# Substitutions in a minibinder against the nitroimidazole reductase NimA

The surface of NimA covered by this 72-residue helical minibinder combines a helical patch rich in leucine and tyrosine, a short stretch of strand, and loops bearing charged side chains. All structures and binding effects described here are computational predictions, not experimental measurements.

Target sequence: MQQVSYLRRRCTDQGKIETFLLQARTGVIGMVSDNLPYAVPVNYLWHDGSFYFHGMGSGRKESILSRQPSVCITVYKEHGTVTDPVPCHADTSYMSVMIFGKAEKVTVADEGAAVLQKLLEKYLPKYYSHPLTGTLIEKYRSALDDNAVSIYRVTPQEMTAKENAAEPESLFRTEMRPDNPV

Starting binder: GLSMQEMLPIAQKMVDEFAKENNVSQELYQEMKVLVGLLVFFLASDDDEGGITEEELREIVLRFLRRLKAMS

The two are predicted to dock like this:
């Protein structure tokens, strides 16, 4: 069915949302510091129903989260422009998820090691020829300065999703023409 | 701040020099190369406050390598 109306753009398919969160690469963490908004993009891991990200332990993000941990996270991916012969009717194909919750620092060593292993696999798959073992990850974490890297977890208190799906053939490509068959 | 493309060569050169100066085993040397790459990846991914300088990178990497050696 066509999902062009506001109501039809809401996505409640949990399998689709899960797949999207596993595949997307960047989340934007929205924060509030004394009534002022602050938002930064992060690389993240979606794991076991939670959003994980890392920070450099003394930055502005970390300062805010230690005092005001409530966040709004947006994960967004544009798929392209949906073509239409009339330019003002063109639309954007996309998937977007919002996650509301509190950022908590991960303090359990096994959880932190597991998250780091999965972050490595997500962002550097098969890049290293040497196997990345739990022992190697523990060495990494033990060698870090306490202020160099922190891992945060956001367990969703609320999550909403919106999408505008389109057929691949309706997405614009540079050579495409509305009134020229070639 | 430094990009990953700028950080990685600096950090990998530091691993090579550190390993030679400290006669680290081949196994530890390979671990250092991998772990410094991971460190740089996370440093470059966090551009809060404009990233880090070359001087900060060198200090962080040297301290990290010293700690890795101490645990071996």
């Amino acid at each position: 069915m066509q999902q062009v109306s506001y109501l039809r753009r809401r996505c409640t398919d949990q399998g689709k949302i899960e797949t999207f969160l596993l595949q997307a690469r960047t989340g934007v963490i929205g924060m509030v510091s004394d009534n002022l908004p602050y938002a930064v993009p992060v690389n993240y891991l979606w794991h076991d129903g939670s959003f994980y990200f890392h920070g450099m332990g003394s930055g502005r993000k970390e300062s805010i989260l230690s005092r005001q941990p409530s966040v709004c996270i947006t994960v967004y991916k544009e798929h392209g422009t949906v073509t239409d012969p009339v330019p003002c009717h063109a639309d954007t194909s996309y998937m977007s998820v919002m996650i509301f919750g509190k950022a908590e620092k991960v303090t359990v060593a096994d959880e932190g090691a597991a998250v780091l292993q999965k972050l490595l696999e997500k962002y550097l798959p098969k890049y290293y020829s040497h196997p990345l073992t739990g022992t190697l990850i523990e060495k990494y974490r033990s060698a870090l300065d306490d202020n160099a890297v922190s891992i945060y977890r956001v367990t969703p208190q609320e999550m909403t999703a919106k999408e505008n799906a389109a057929e691949p053939e309706s997405l614009f490509r540079t050579e495409m023409r509305p009134d020229n068959p070639v | 701040g430094l990009s990953m493309q700028e950080m990685l060569p600096i950090a990998q050169k530091m691993v090579d020099e550190f390993a030679k100066e400290n006669n680290v085993s081949q196994e530890l040397y390979q671990e250092m190369k991998v772990l410094v790459g991971l460190l740089v990846f996370f440093l470059a991914s966090d551009d809060d406050e404009g990233g880090i300088t070359e001087e900060e990178l060198r200090e962080i990497v040297l301290r990290f390598l010293r700690r890795l050696k101490a645990m071996s």

Each round modifies the parent, meaning the best design so far, and is compared with it. All substitutions are in the binder.

## 1. Phe41Gln and Asp48Ala

Phe41, on helix 2, rests against target Tyr123 and Leu124. Loop residue Asp48 hydrogen-bonds to target Tyr38 and the backbone of Arg60 and Lys61. The pair leaves predicted affinity about the same, and the parent stays.

Gln41 meets target Leu119 and Tyr123, while Ala48 makes no lasting contact, suggesting that the Asp48 hydrogen bonds contribute little net binding.

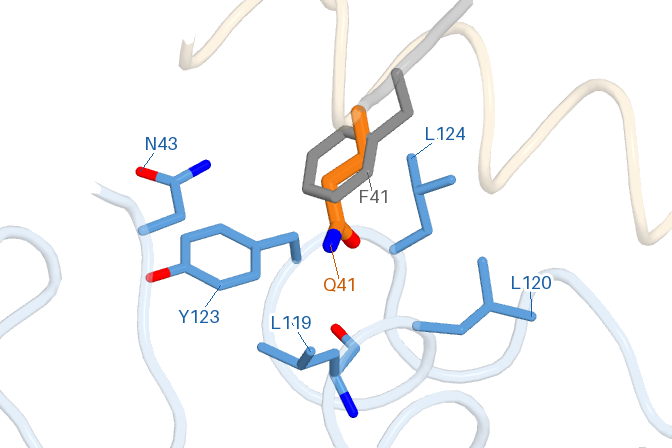
Phe41Gln, with the old side chain gray, the new one orange, and target residues including Leu119, Tyr123 and Leu124 blue. Only one of the repeated predictions is pictured each time, with dashes for its possible hydrogen bonds; only those that persist from model to model count as bonds in the text.

## 2. Phe41Met, Phe42Tyr and Met71Gln

Phe41 touches target Tyr123 and Leu124, and Phe42 touches target His54, Leu116, Leu119 and Tyr140. Met71, on helix 3, lies against target Lys139, Ser142 and Ala143. These substitutions strengthen predicted binding and are carried forward.

Met41 contacts target Leu119, Leu120 and Tyr123. Tyr42 lies along target His54 to Met56 and hydrogen-bonds to the Met56 backbone, while Gln71 bonds to the backbone of target Lys139. Either bond may help, but neither is tested alone.

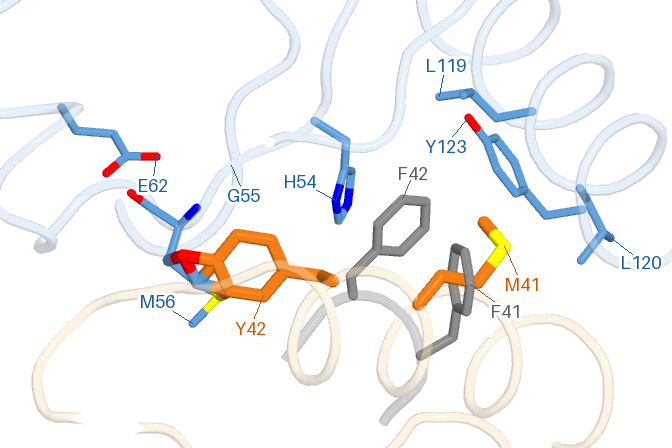
Phe42Tyr and Phe41Met with target His54, Met56, Leu119 and Tyr123.

## 3. Val34Thr, Leu35Ile and Tyr42Gln

On helix 2, Val34 touches target Tyr128 and His130, Leu35 touches target Leu136 and Tyr140, and Tyr42 covers target His54 to Met56. Taken together, the changes appear to disfavor modelled binding and are dropped.

Ile35 and Gln42 keep the same packing partners, and Thr34 meets target Tyr128 and Leu132. The more polar side chains at 34 and 42 may be costlier to bury.

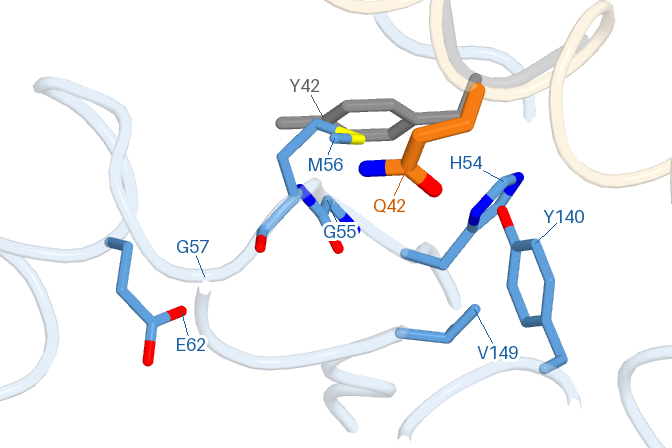
Tyr42Gln with target His54, Gly55 and Met56.

## 4. Phe64Val and Leu68His

On helix 3, Phe64 sits against target Tyr140, Ala143 and Leu144, and Leu68 against target Lys139 and Ala143. Predicted affinity falls sharply, and the parent is kept.

The variant cannot be placed reliably on the target. Shrinking one side chain and making its neighbor polar plausibly undermines this helix's hydrophobic face.

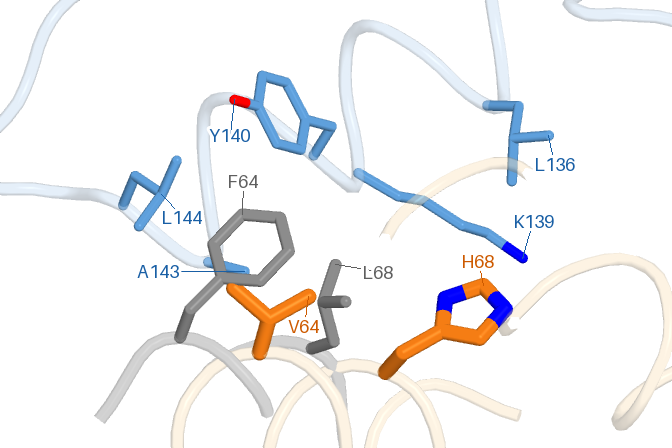
Phe64Val and Leu68His with target Lys139, Tyr140, Ala143 and Leu144.

## 5. Gln12Ile and Tyr42Leu

Gln12, on helix 1, hydrogen-bonds to target Tyr128, and Tyr42 to the backbone of target Met56. The pair strengthens computed binding, giving a new parent.

Ile12 rests on target Tyr127. Leu42 still covers target His54 to Met56, and the backbone of binder Leu38 gains a hydrogen bond to target Tyr140. The bond from Tyr42 thus seems dispensable here, perhaps offset by nonpolar packing.

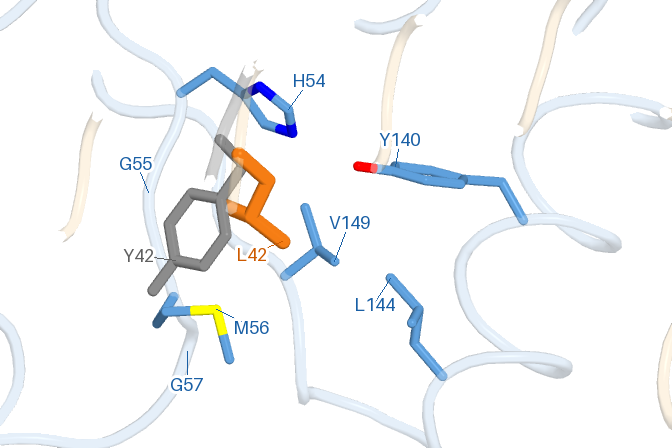
Tyr42Leu with target His54, Gly55, Met56 and Tyr140.

## 6. Met4Gln and Gln71Lys

Met4, on helix 1, grazes target Asn43 and Leu124. Gln71 hydrogen-bonds to target Ser142 and the Lys139 backbone. Together, the substitutions are predicted to disfavor binding and are discarded.

Gln4 remains peripheral. Lys71 keeps a bond to target Ser142 but loses Lys139, possibly through like-charge repulsion. Binder Ile12 also loses contact with target Tyr127.

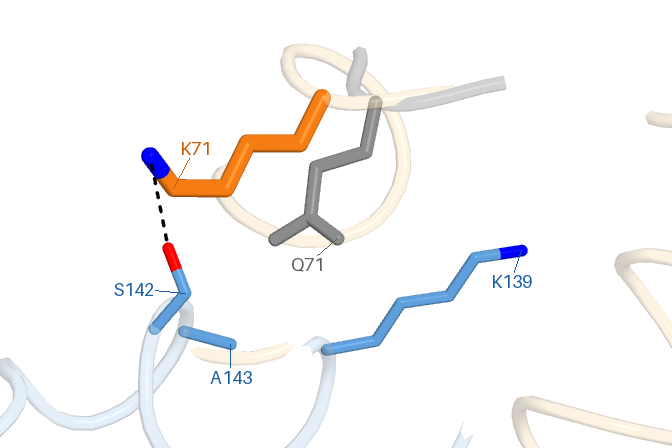
Gln71Lys with target Lys139, Ser142 and Ala143.

## 7. Leu35Trp, Ser45Asp and Leu68Met

Leu35 contacts target Leu136 and Tyr140, Ser45 lightly brushes target residues including His54 and Lys61, and Leu68 contacts target Lys139 and Ala143. Expected affinity is far weaker, so the parent stands.

No dependable bound arrangement emerges. Tryptophan may be too bulky for position 35, although the other changes could also be responsible.

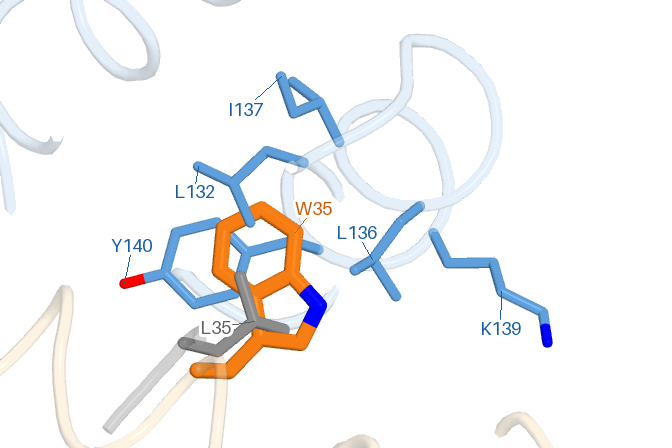
Leu35Trp with target Leu132, Leu136 and Tyr140.

## 8. Leu42Ile and Arg67Lys

Leu42 covers target His54 to Met56. Arg67, on helix 3, forms a salt bridge with target Asp145 and bonds to the Ala143 backbone. The pair weakens predicted binding and is not retained.

Ile42 keeps target His54 but exchanges Gly55 and Met56 for Tyr140 and Val149. Lys67 preserves the salt bridge without the backbone bond. Isoleucine, branched close to the main chain, may fit this site less well.

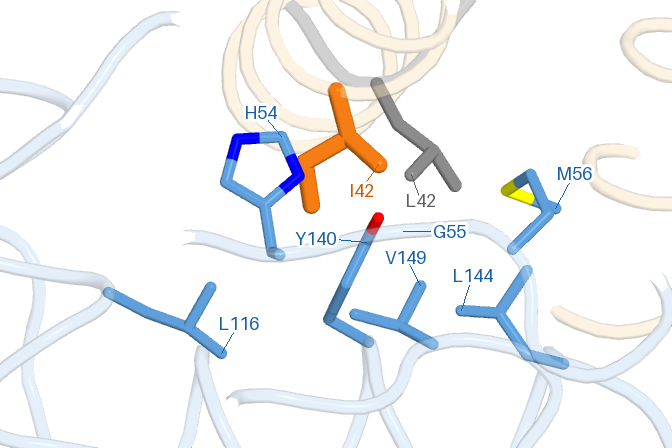
Leu42Ile with target His54, Met56, Tyr140 and Val149.

## 9. Leu42Phe, Leu68Val and Gln71Leu

Leu42 lies along target His54 to Met56, Leu68 touches target Lys139 and Ala143, and Gln71 bonds to target Lys139 and Ser142. As a set, the changes appear to disfavor computed binding, leaving the parent in place.

Phe42 additionally reaches target Leu144 and Val149, but Val68 hardly reaches its partners and Leu71 loses the hydrogen bonds. Losses on helix 3 may outweigh the added packing.

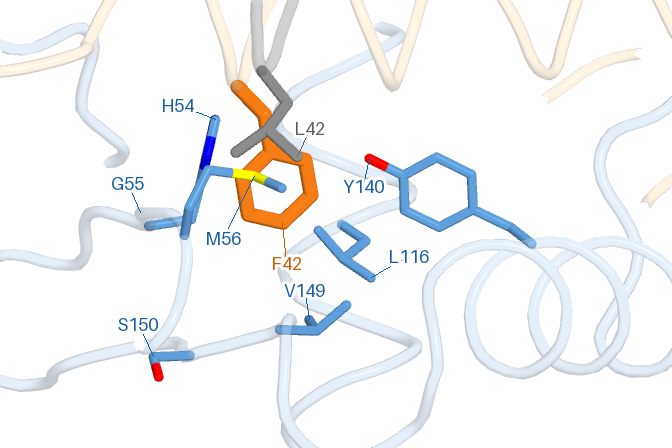
Leu42Phe with target His54, Gly55, Met56 and Val149.

## 10. Ile12Ser and Leu38Asp

Ile12 touches target Tyr127. Leu38, on helix 2, nestles among target Leu116, Leu120, Leu132 and Tyr140. Predicted affinity drops steeply, and both substitutions are rejected.

The complex is too uncertain to assign contacts. Burying a carboxylate among leucines is a likely penalty, and serine offers little nonpolar surface at position 12.

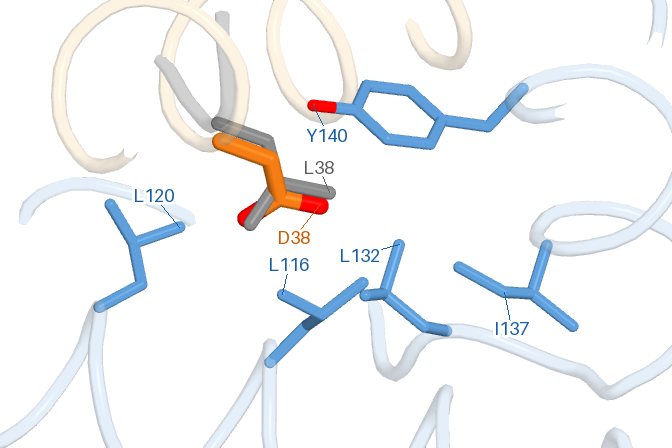
Leu38Asp with target Leu116, Leu120, Leu132 and Tyr140.

## 11. Leu42Phe and Asp47Pro

Leu42 contacts target His54 to Met56, whereas loop residue Asp47 has no consistent partner. The pair weakens modelled binding and is set aside.

Phe42 retains only target His54, Pro47 stays unengaged, and hydrogen bonds to target Tyr140 and Ala143 disappear. Either the larger ring or a stiffened loop could shift the binder.

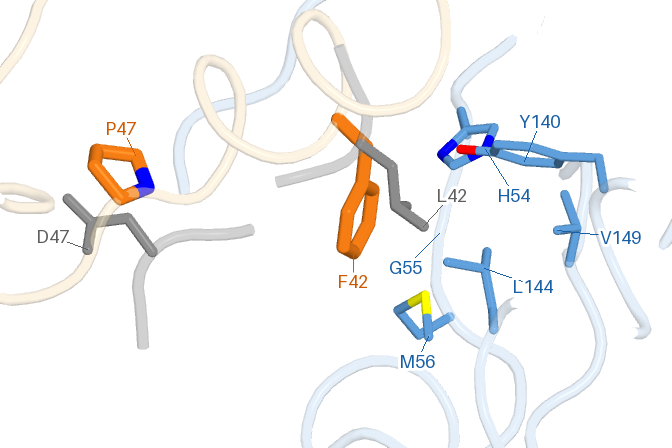
Leu42Phe and Asp47Pro with target His54, Met56 and Tyr140.

## 12. Met41Leu and Arg67Lys

Met41 lies against target Leu119, Leu120 and Leu124, and Arg67 engages target Ala143 and Asp145. Taken together, the substitutions are predicted to favor binding, and both enter the parent.

Leu41 contacts target Leu120 and Tyr123, while Lys67 touches only target Ala143. These contacts do not explain the gain. Lys67 also appears in the weaker variant of round 8, so its own effect is unclear.

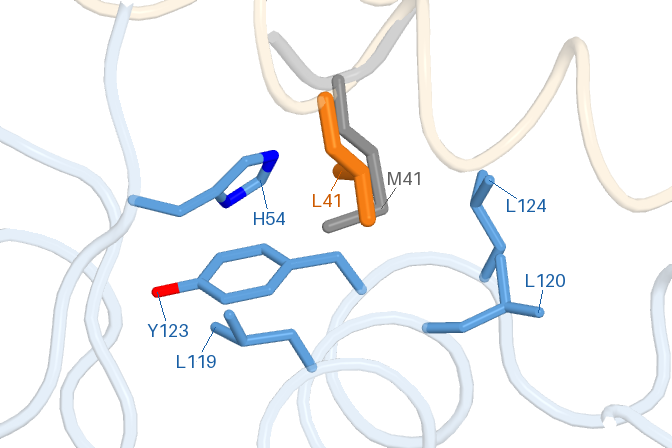
Met41Leu with target Leu119, Leu120, Tyr123 and Leu124.

## 13. Gln26Lys, Leu39Phe and Leu42Phe

On helix 2, Gln26 makes no regular contact and Leu39 skims target Tyr140 and Leu144. Leu42 covers target His54 to Met56, its backbone bonding to His54. Computed affinity is much weaker, and the parent is retained.

Lys26 remains free, Phe39 meets target Leu144, and Phe42 touches target His54, Met56 and Leu116. Hydrogen bonds to target His54 and Tyr140 are lost, suggesting that two added rings displace the helix.

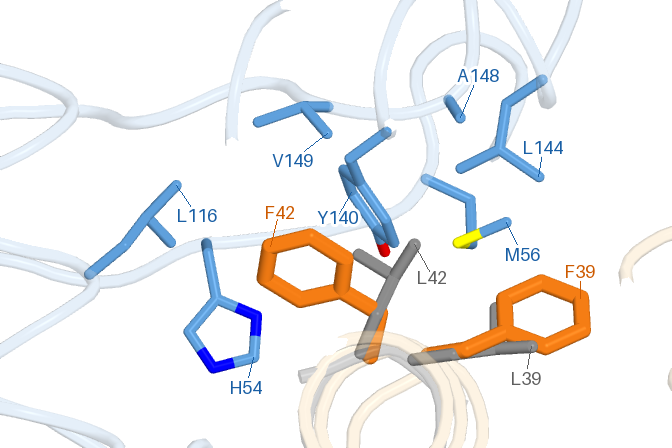
Leu42Phe and Leu39Phe with target His54, Met56, Leu116 and Leu144.

## 14. Ile12Met, Leu42Tyr and Ile60Arg

Ile12 touches target Tyr127, Leu42 covers target His54 to Met56, and Ile60, on helix 3, has no stable target partner. The substitutions strengthen predicted binding and are carried forward.

Met12 keeps target Tyr127, Tyr42 adds target Leu144, and Arg60 just reaches target Met56. Binder Ser45 and Asp47 gain hydrogen bonds to target Lys61 and Tyr38, respectively. Broader packing and a better-seated loop may both contribute.

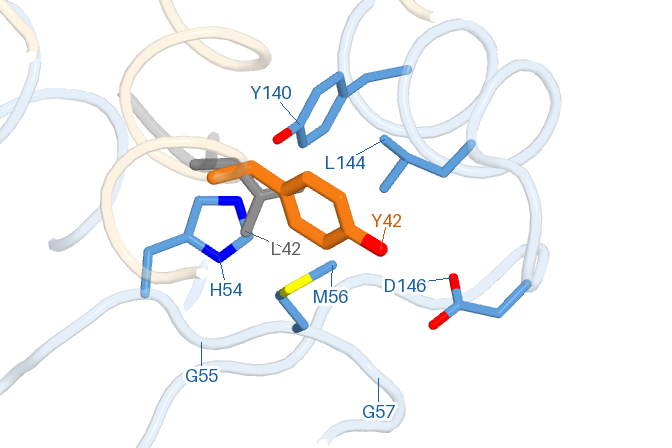
Leu42Tyr with target His54, Gly55, Met56 and Leu144.

## 15. Ser45Met and Lys67Ile

The Ser45 backbone bonds to target Lys61, while Lys67 touches target Ala143 and pairs with Asp145. In combination, the changes appear to disfavor modelled binding strongly and are dropped.

Met45 meets target His54 without the Lys61 bond, and Ile67 cannot form the salt bridge. Binder Asp47 also loses its bond to target Tyr38. These polar losses plausibly account for the decline.

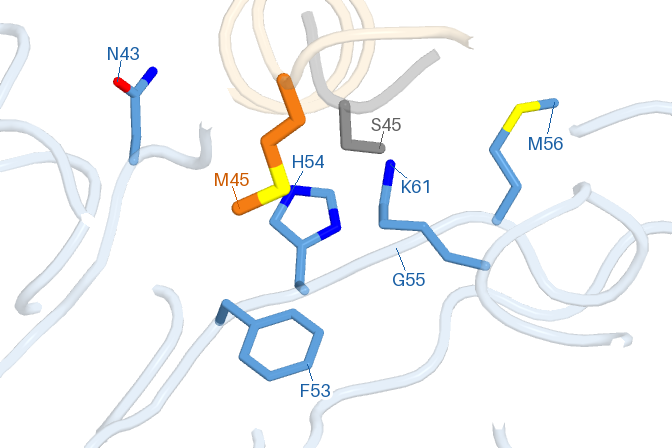
Ser45Met with target Asn43, His54 and Lys61.

## 16. Met4Ser and Leu38Met

Met4 rests on target Tyr123. Leu38 sits among target Leu116, Leu120, Leu132 and Tyr140, its backbone bonded to Tyr140. Predicted affinity weakens greatly, and the parent stays.

Ser4 disengages, while Met38 keeps the same neighbors but loses the hydrogen bond. The pocket may prefer leucine's shape, although lost helix 1 packing could also matter.

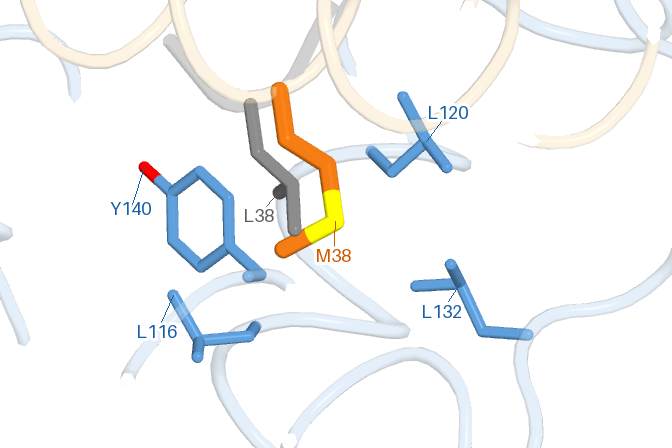
Leu38Met with target Leu116, Leu120, Leu132 and Tyr140.

## The resulting design and what NimA favors

The best design is that of round 14, predicted to bind far better than the start, with a confidently modelled interface. It carries Gln12Met, Phe41Leu, Phe42Tyr, Ile60Arg, Arg67Lys and Met71Gln.

Final binder: GLSMQEMLPIAMKMVDEFAKENNVSQELYQEMKVLVGLLVLYLASDDDEGGITEEELRERVLRFLRKLKAQS

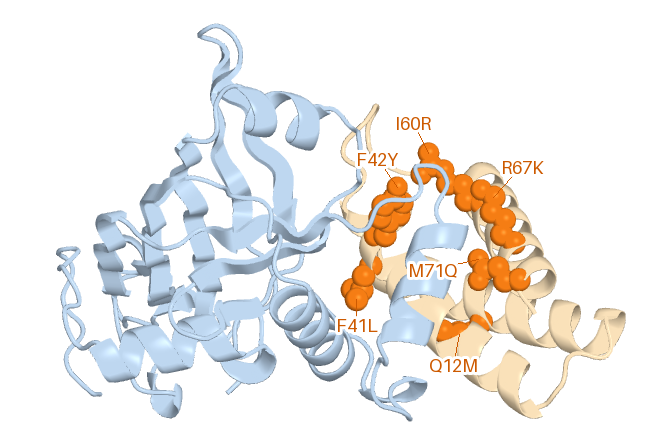
The final complex, with the target pale blue, the binder pale orange and side chains that differ from the start as orange spheres.

Because no substitution is tested alone, preferences at single positions are inferences. The predictions favor a hydrophobic core of binder Leu35, Leu38 and Leu41 against the target's leucines and tyrosines, with binder Phe64 and Leu68 around target Ala143. Position 42 suits tyrosine or leucine lying along target His54 to Met56, and nonpolar side chains at 4 and 12 cover target Tyr123 and Tyr127.

At the rim, the predictions favor a small Ser45 and an Asp47 near target Lys61, a positive charge at 67 near target Asp145, and Gln71 bonded to the backbone of target Lys139. They argue against charged or smaller residues in the core, methionine at 38, large rings at 35 or 39, glutamine, isoleucine or phenylalanine at 42, and nonpolar replacements for the polar rim contacts.